Engineer: The target is a transcription regulator PadR N-terminal domain-containing protein, possibly just one domain of it: MCESSSMLELAILGFLADGPLHGYQLRHRIAHLSGHARPVSDGSLYPAISRLVRAGLLDRRTEPGSSAAQRQTLSLTDAGRSELLRRLRDANGLDISDSTRYFTILAFLSHLPDTADQHAVLRRRLEFLEQPRSFFYDGDRPLGAEDTADPYRRGMLTIARATSHAERSWLREVLA

The starting design is a minibinder of 69 residues: MTQVEISIKNLKEILKELEEEGLPESASLVREMISHLENNPDMPDEEALFLYEFFLPFLDEAILFEKEQ

Structure prediction before any mutation:
Amino acid sequence: MCESSSMLELAILGFLADGPLHGYQLRHRIAHLSGHARPVSDGSLYPAISRLVRAGLLDRRTEPGSSAAQRQTLSLTDAGRSELLRRLRDANGLDISDSTRYFTILAFLSHLPDTADQHAVLRRRLEFLEQPRSFFYDGDRPLGAEDTADPYRRGMLTIARATSHAERSWLREVLA
Amino acid sequence: MTQVEISIKNLKEILKELEEEGLPESASLVREMISHLENNPDMPDEEALFLYEFFLPFLDEAILFEKEQ
């Protein structure tokens, strides 16, 4: 699948896997997932929904509302559910290494019905976190906070190491 | 005129009406759609038309919700 890396599309599919939502509800859920007070993605949300409907992954149905305006209800098609599960199962590359992308995948990972498939994704992340990285290493040598004179870059290393440690600990517990 | 250009023109007229009616949340939604279309001037006409027609019912819903607040 050539177009597999849009995290906004993944979140749309993921929220609709729990059941149909009207447009306002979906917008609200997307905004809270991103952690932004006013998401820049409002200008990207409806184009993304439109692309998914055009692709046959979502249905849009107009329903009577409690007022004069009709509600727009969005639901996942069978093809949409299959595509959600495929994207979750096949998560790799930047989906694993970029924390923002990974946390989006993690938010919906429980939709995979087979625990073994869920754990395969988690193992890819654990393996990534355990490999040498240029940010944390000078060649094969781990960098310490003392390896940079800049206090804010040193702070970044401190935070990144604590975060990696916490996530690896959790992943090892889940995968045990 | 391309469909992108037609849609922007129509949305700008809608925006003016929303601003005059004092509906800032709905106006913000329209401004963001205008910005999206301005950033994608080469969008094929079929896609642009589908997006425009797809967006309008969501905008109508947002307007009603804002008026009921």

How does it sit on the target?

Analyst: The structures and binding outcomes here are all computed, not measured. The binder uses its second and third helices. From helix 2, L29 rests on target Y46, while M33 and H36 meet target P47. From helix 3, L51 also meets P47, F55 and F58 reach Y46, and E47, F50 and F54 lie along the target helix bearing S50, V53 and R54. Farther along, binder P57, L64 and F65 touch target Q72, A69 and Y24, respectively.

Engineer: Call the best design at any point the parent. How does the first trial, E32S+D60W, compare with it?

Analyst: Binder E32 grazes target D42 and G43, and D60 has no steady partner. The pair ranks lower. The variant cannot be placed reliably on the target, and neither edit can be singled out.

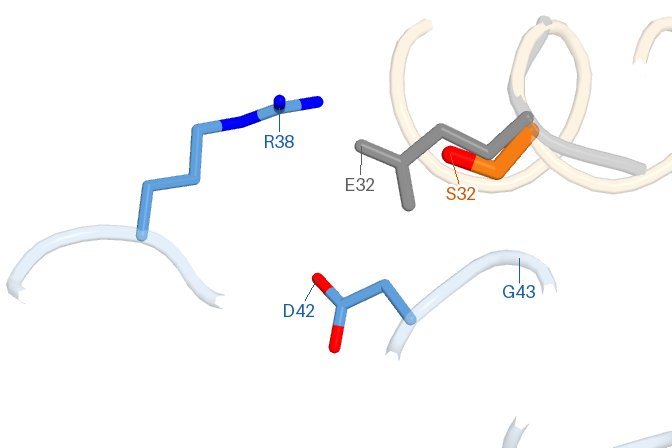
E32S is overlaid on the parent's pose near target R38, D42 and G43, with the old side chain gray, the new one orange and target residues blue. In every panel, a dashed line is a polar contact in that particular model; only those that persist from model to model count as bonds in the text.

Engineer: What about E68A, near the end of helix 3?

Analyst: Binder E68 only brushes target S67. Computed binding goes down, and the binder's position becomes uncertain. So faint a contact does not explain the loss.

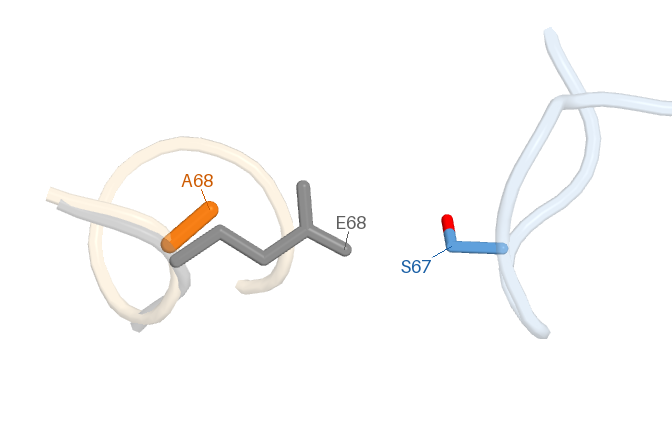
E68A is overlaid on the parent's pose beside target S67.

Engineer: Binder L64 lies against A69 in a target loop. What does L64Q do?

Analyst: It brings a large predicted gain and becomes part of the parent. Q64 still lies against A69. A polar amide may suit this loop better than a greasy leucine, though the unchanged contact leaves the size of the gain unexplained.

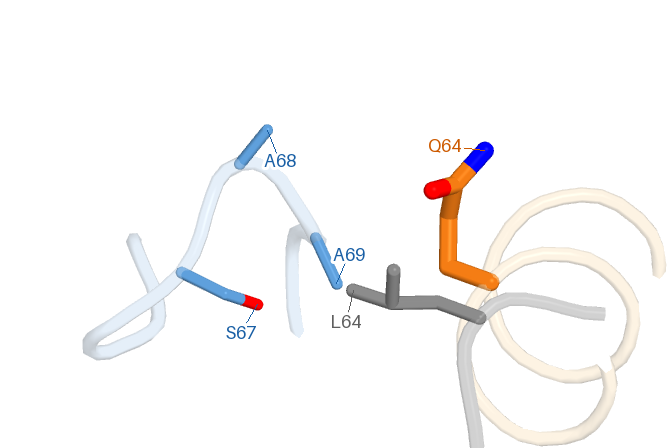
L64Q is shown with target S67, A68 and A69.

Engineer: How does F50E+F54D fare?

Analyst: Binder F50 covers target S50 and R54. F54 covers target I49, S50, V53 and R60, and its backbone hydrogen-bonds to R60. The variant ranks far lower, with no dependable placement. Despite the nearby arginines, two acids probably make poor substitutes for rings on this partly nonpolar surface.

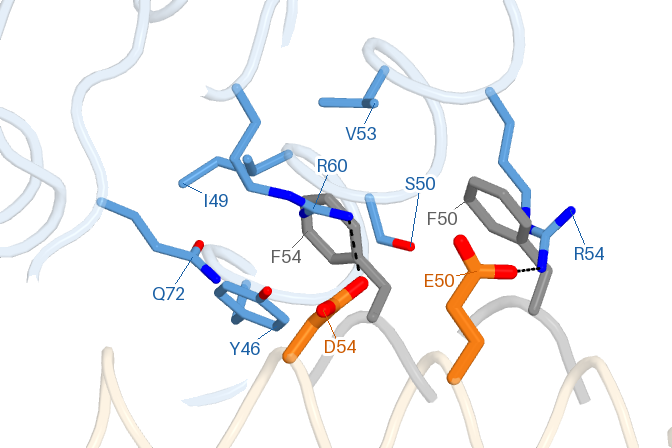
F50E+F54D is shown with target I49, S50, V53, R54 and R60.

Engineer: And E32R, a charge reversal on helix 2?

Analyst: In this parent, E32 touches target S41 and hydrogen-bonds to it and to the backbone of D42 and G43, close to D42's negative charge. The edit is computed to be strongly unfavorable. No clear arrangement emerges, but arginine's side chain cannot accept those hydrogen bonds, which may outweigh any attraction to D42.

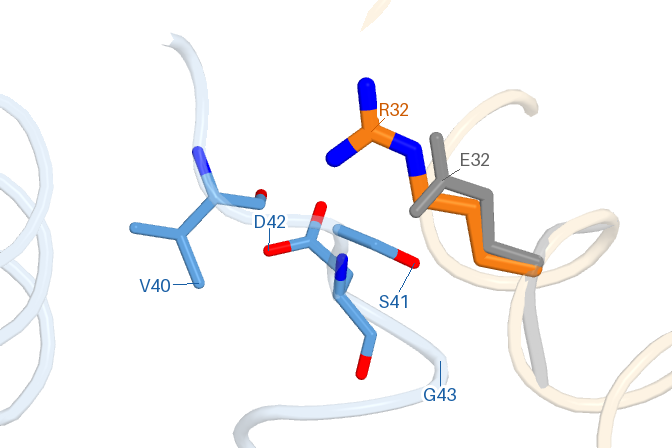
E32R is overlaid on the parent's pose near target S41, D42 and G43.

Engineer: What happens with E47W+F55W?

Analyst: Binder E47 forms a salt bridge with target R54, and F55 leans on target Y46. The predicted loss is large, and the binding geometry is unresolved. Losing the charge pair, crowding Y46 with a bigger ring, or both could be responsible.

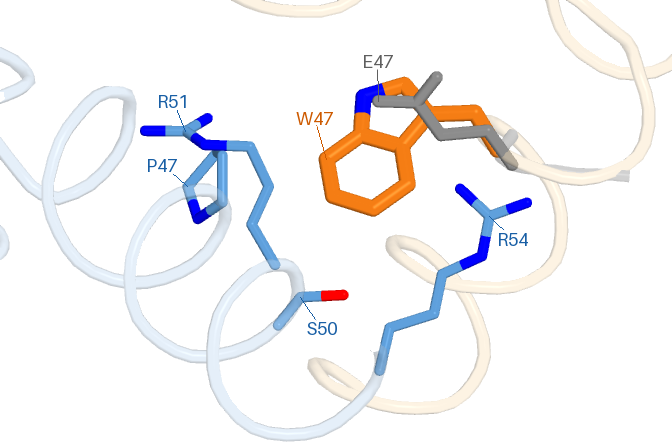
E47W is overlaid on the parent's pose near target S50, R51 and R54.

Engineer: How about F54D+P57F?

Analyst: Binder F54 occupies the patch around target V53 and R60, and P57 touches target Q72. The pair is predicted to destabilize the complex greatly, leaving no trustworthy structure. Both trials with D54 fare badly, which suggests a cost for burying its charge, but neither isolates it.

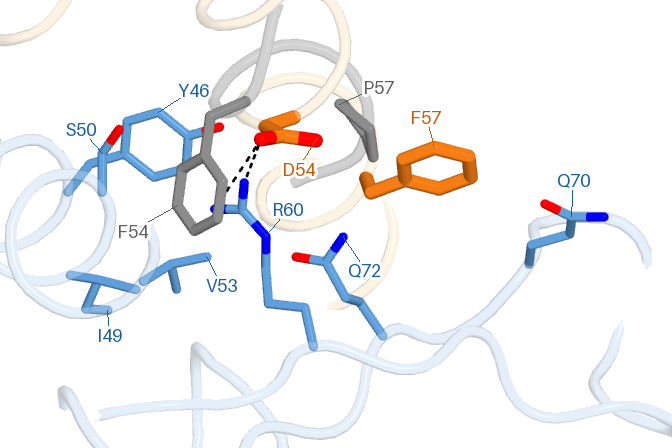
F54D+P57F is shown with target V53, R60 and Q72.

Engineer: F50Y+F54Y adds a hydroxyl to each ring. What is the result?

Analyst: The two phenylalanines share target S50 and between them span I49 to R54. With tyrosines, computed binding drops sharply and the fit is uncertain. The hydroxyls may lack room or hydrogen-bond partners at one site or both.

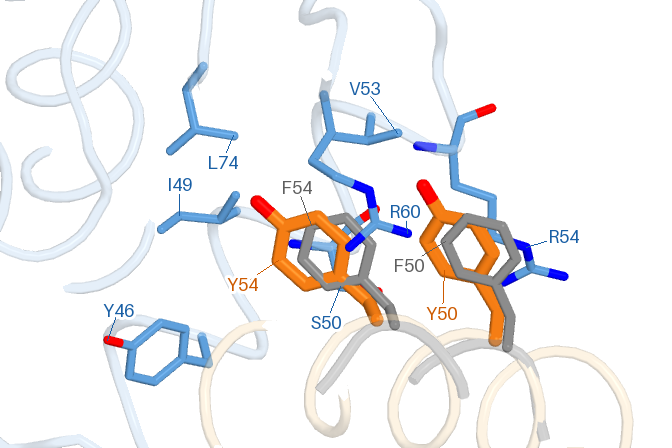
F50Y+F54Y is overlaid on the parent's pose near target S50, V53, R54 and R60.

Engineer: Where does H36L+F54L rank?

Analyst: Binder H36 touches target G43 and P47 and hydrogen-bonds to the G43 backbone, while F54 sits against target I49 and V53. It ranks far below the parent and has no reliable pose. Leucine can reproduce neither the hydrogen bond nor a flat ring's shape, and either change might matter.

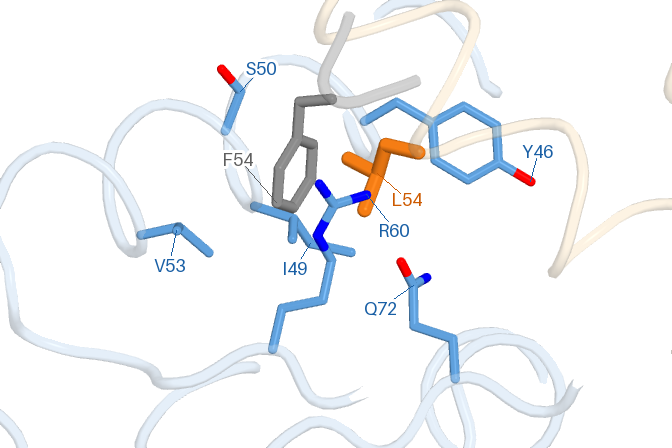
F54L is shown with target I49, S50, V53 and R60.

Engineer: Binder E61 hydrogen-bonds to the backbone of target Q72. What does E61D do?

Analyst: It gives a predicted loss. D61 only skims target Y24, Q70, R71 and Q72. The charge is unchanged, so the likely problem is reach: aspartate is one carbon shorter and no longer makes that bond.

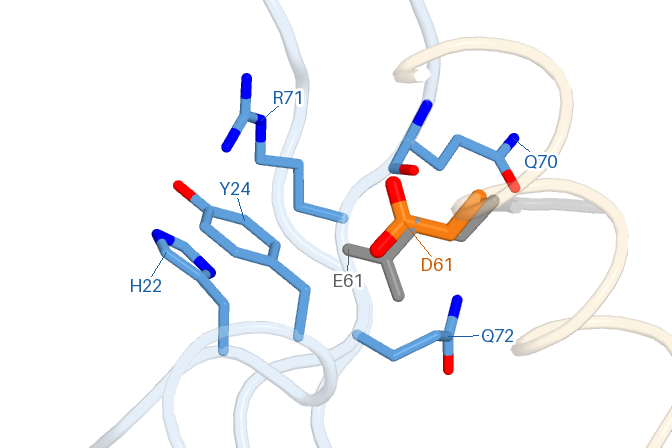
E61D is shown with target Y24, Q70, R71 and Q72.

Engineer: What about H36F, at the histidine that meets target G43 and P47?

Analyst: The ranking is essentially unchanged, so the parent stays. F36 touches both residues without the hydrogen bond, and binder F50 loses contact with target S50. A flat ring may be enough at position 36, perhaps with packing making up for the bond.

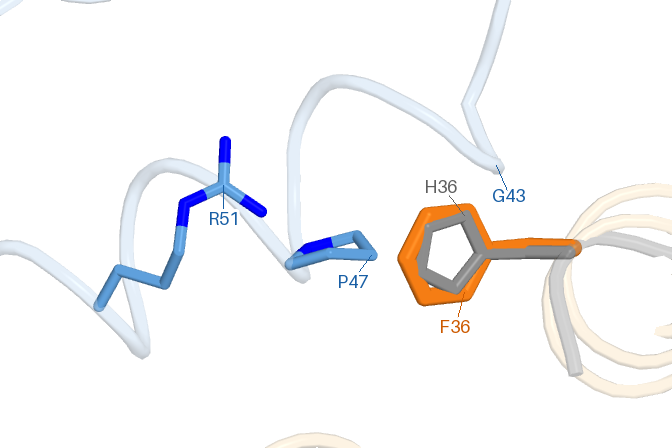
H36F is shown with target G43, P47 and R51.

Engineer: Binder M33 and L51 both rest on target P47. How does M33L+L51I come out?

Analyst: Computed binding falls steeply, and the new contacts cannot be read with confidence. Both replacements remain hydrophobic, so shape is the probable issue, with altered branching fitting poorly around the proline.

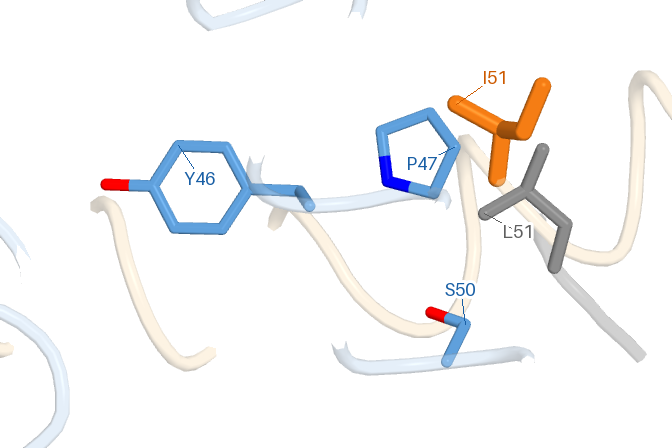
L51I is shown with target Y46, P47 and S50.

Engineer: And F54G+A62V?

Analyst: Binder F54 holds its ring against target I49, S50, V53 and R60, whereas A62 has no lasting contact. The pair ranks higher and becomes the parent. The G54 backbone hydrogen-bonds to target Y46 and Q72, and V62 lightly meets target Y24 and R27. Binder M33 and L51 gain contact with Y46, F58 trades Q72 for R27, and F50 leaves S50. Removing the ring may let the helix settle closer to Y46, although valine could also contribute.

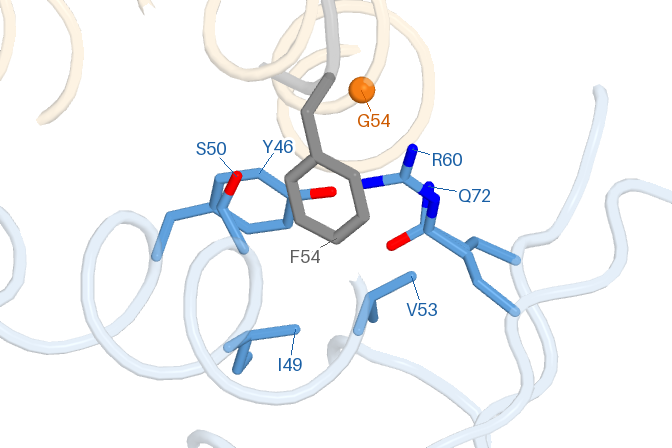
F54G is shown with target Y46, V53, R60 and Q72.

Engineer: What does E47L+L51M do on that parent?

Analyst: Binder E47 still pairs with target R54, and L51 now spans target Y46 and P47. The combination is computed to be highly unfavorable, with no settled placement. As with E47W, the salt bridge is no longer possible, a plausible shared cause, though each trial carries a second edit.

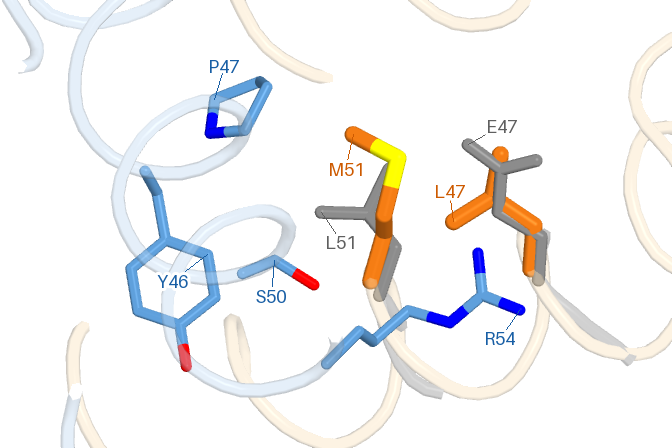
E47L+L51M is overlaid on the parent's pose near target Y46, P47 and R54.

Engineer: How does M33V+F65K compare?

Analyst: Binder M33 contacts target Y46 and P47, and F65 lies against target Y24. The variant ranks much lower, and its pose is doubtful. Lysine may give up useful aromatic packing, or the shorter valine may leave a gap.

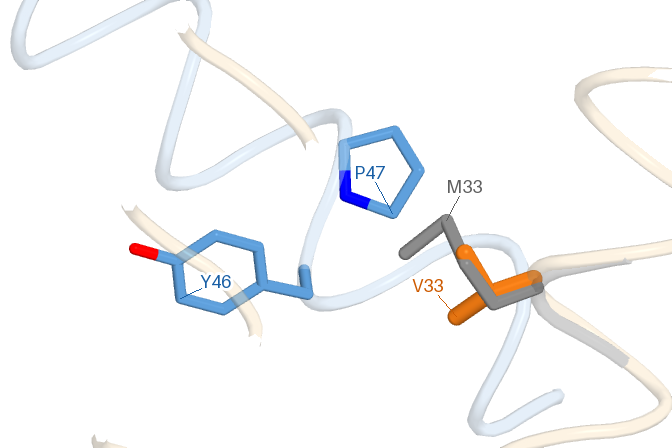
M33V is overlaid on the parent's pose beside target Y46 and P47.

Engineer: What about L29D+M33V?

Analyst: In this parent, L29 touches target D42, and M33 spans Y46 and P47. The pair is predicted to stabilize the complex and is carried forward. D29 forms a salt bridge with target R27, and V33 keeps the P47 contact. The backbone of binder E25 gains a hydrogen bond to R27, while binder E32 settles against target S44 and bonds to it through its own backbone. The new charge pair plausibly helps, though neither edit is isolated. Since V33 is acceptable here, F65K looks the likelier cause of the preceding loss.

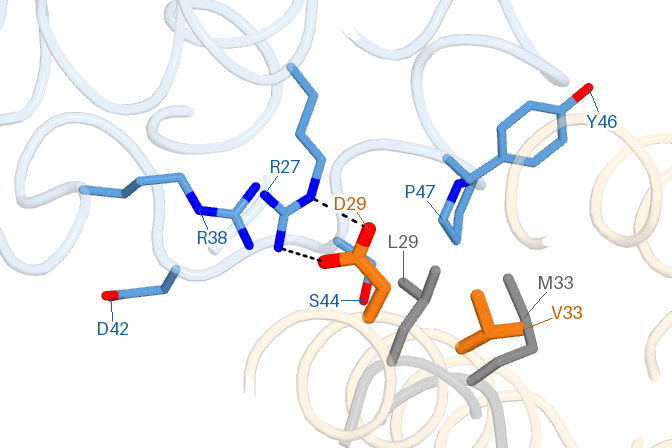
L29D+M33V is shown with target R27, D42, S44, Y46 and P47.

Engineer: The backbone of binder G54 bonds to target Y46 and Q72. What happens with G54F?

Analyst: Restoring phenylalanine causes a large predicted loss, so glycine stays. There is no convincing pose, but the ring presumably blocks the backbone's close approach. This single edit shows that the predictions prefer glycine to phenylalanine in this parent.

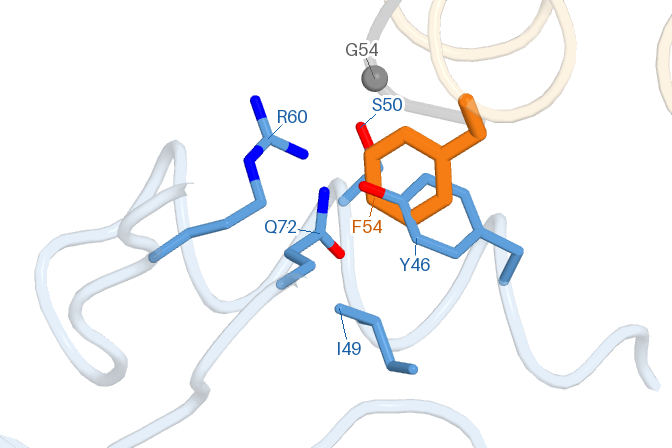
G54F is overlaid on the parent's pose near target Y46, R60 and Q72.

Engineer: Which design is best overall?

Analyst: It carries L29D+M33V+F54G+A62V+Q at position 64, the last from L64Q. It ranks far above the start and has a confidently predicted interface: MTQVEISIKNLKEILKELEEEGLPESASDVREVISHLENNPDMPDEEALFLYEGFLPFLDEVIQFEKEQ

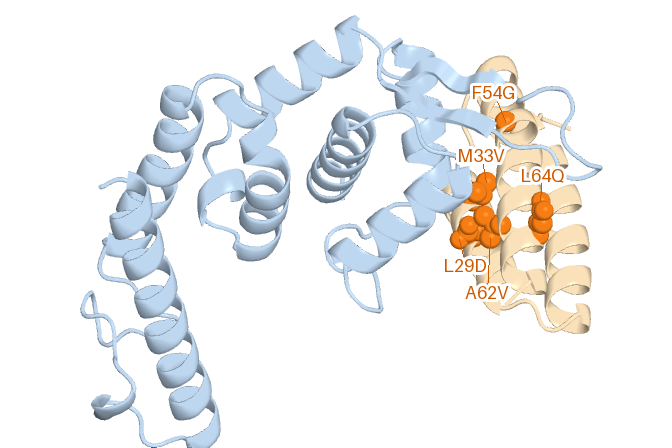
The final complex shows the target in pale blue and the binder in pale orange, with side chains that differ from the start as orange spheres.

Engineer: What does this target want from a binder?

Analyst: The predictions favor a hydrophobic center over target Y46 and P47, supplied by binder V33, L51, F55 and F58, with histidine or phenylalanine at 36. They favor glycine at 54, whose backbone bonds to target Y46 and Q72. On either side, binder F50 covers target S50, V53, R54 and R60, while F65 meets target Y24 and V62 meets target R27.

Around that center, they favor well-placed polar groups. Binder E25 and D29 pair with target R27, and E47 pairs with target R54. Glutamates at 32 and 61 reach the target backbone, at L45 and at G23 and Y24, respectively, in the final model. Glutamine at 64 outranks leucine beside target A69.

The predictions disfavor arginine at 32, a shorter acid at 61, alanine at 68 and a return to phenylalanine at 54. Replacing E47, F50, L51, F55 or F65 also looks risky, even with similar side chains at 50, 51 and 55, although that evidence comes only from paired edits.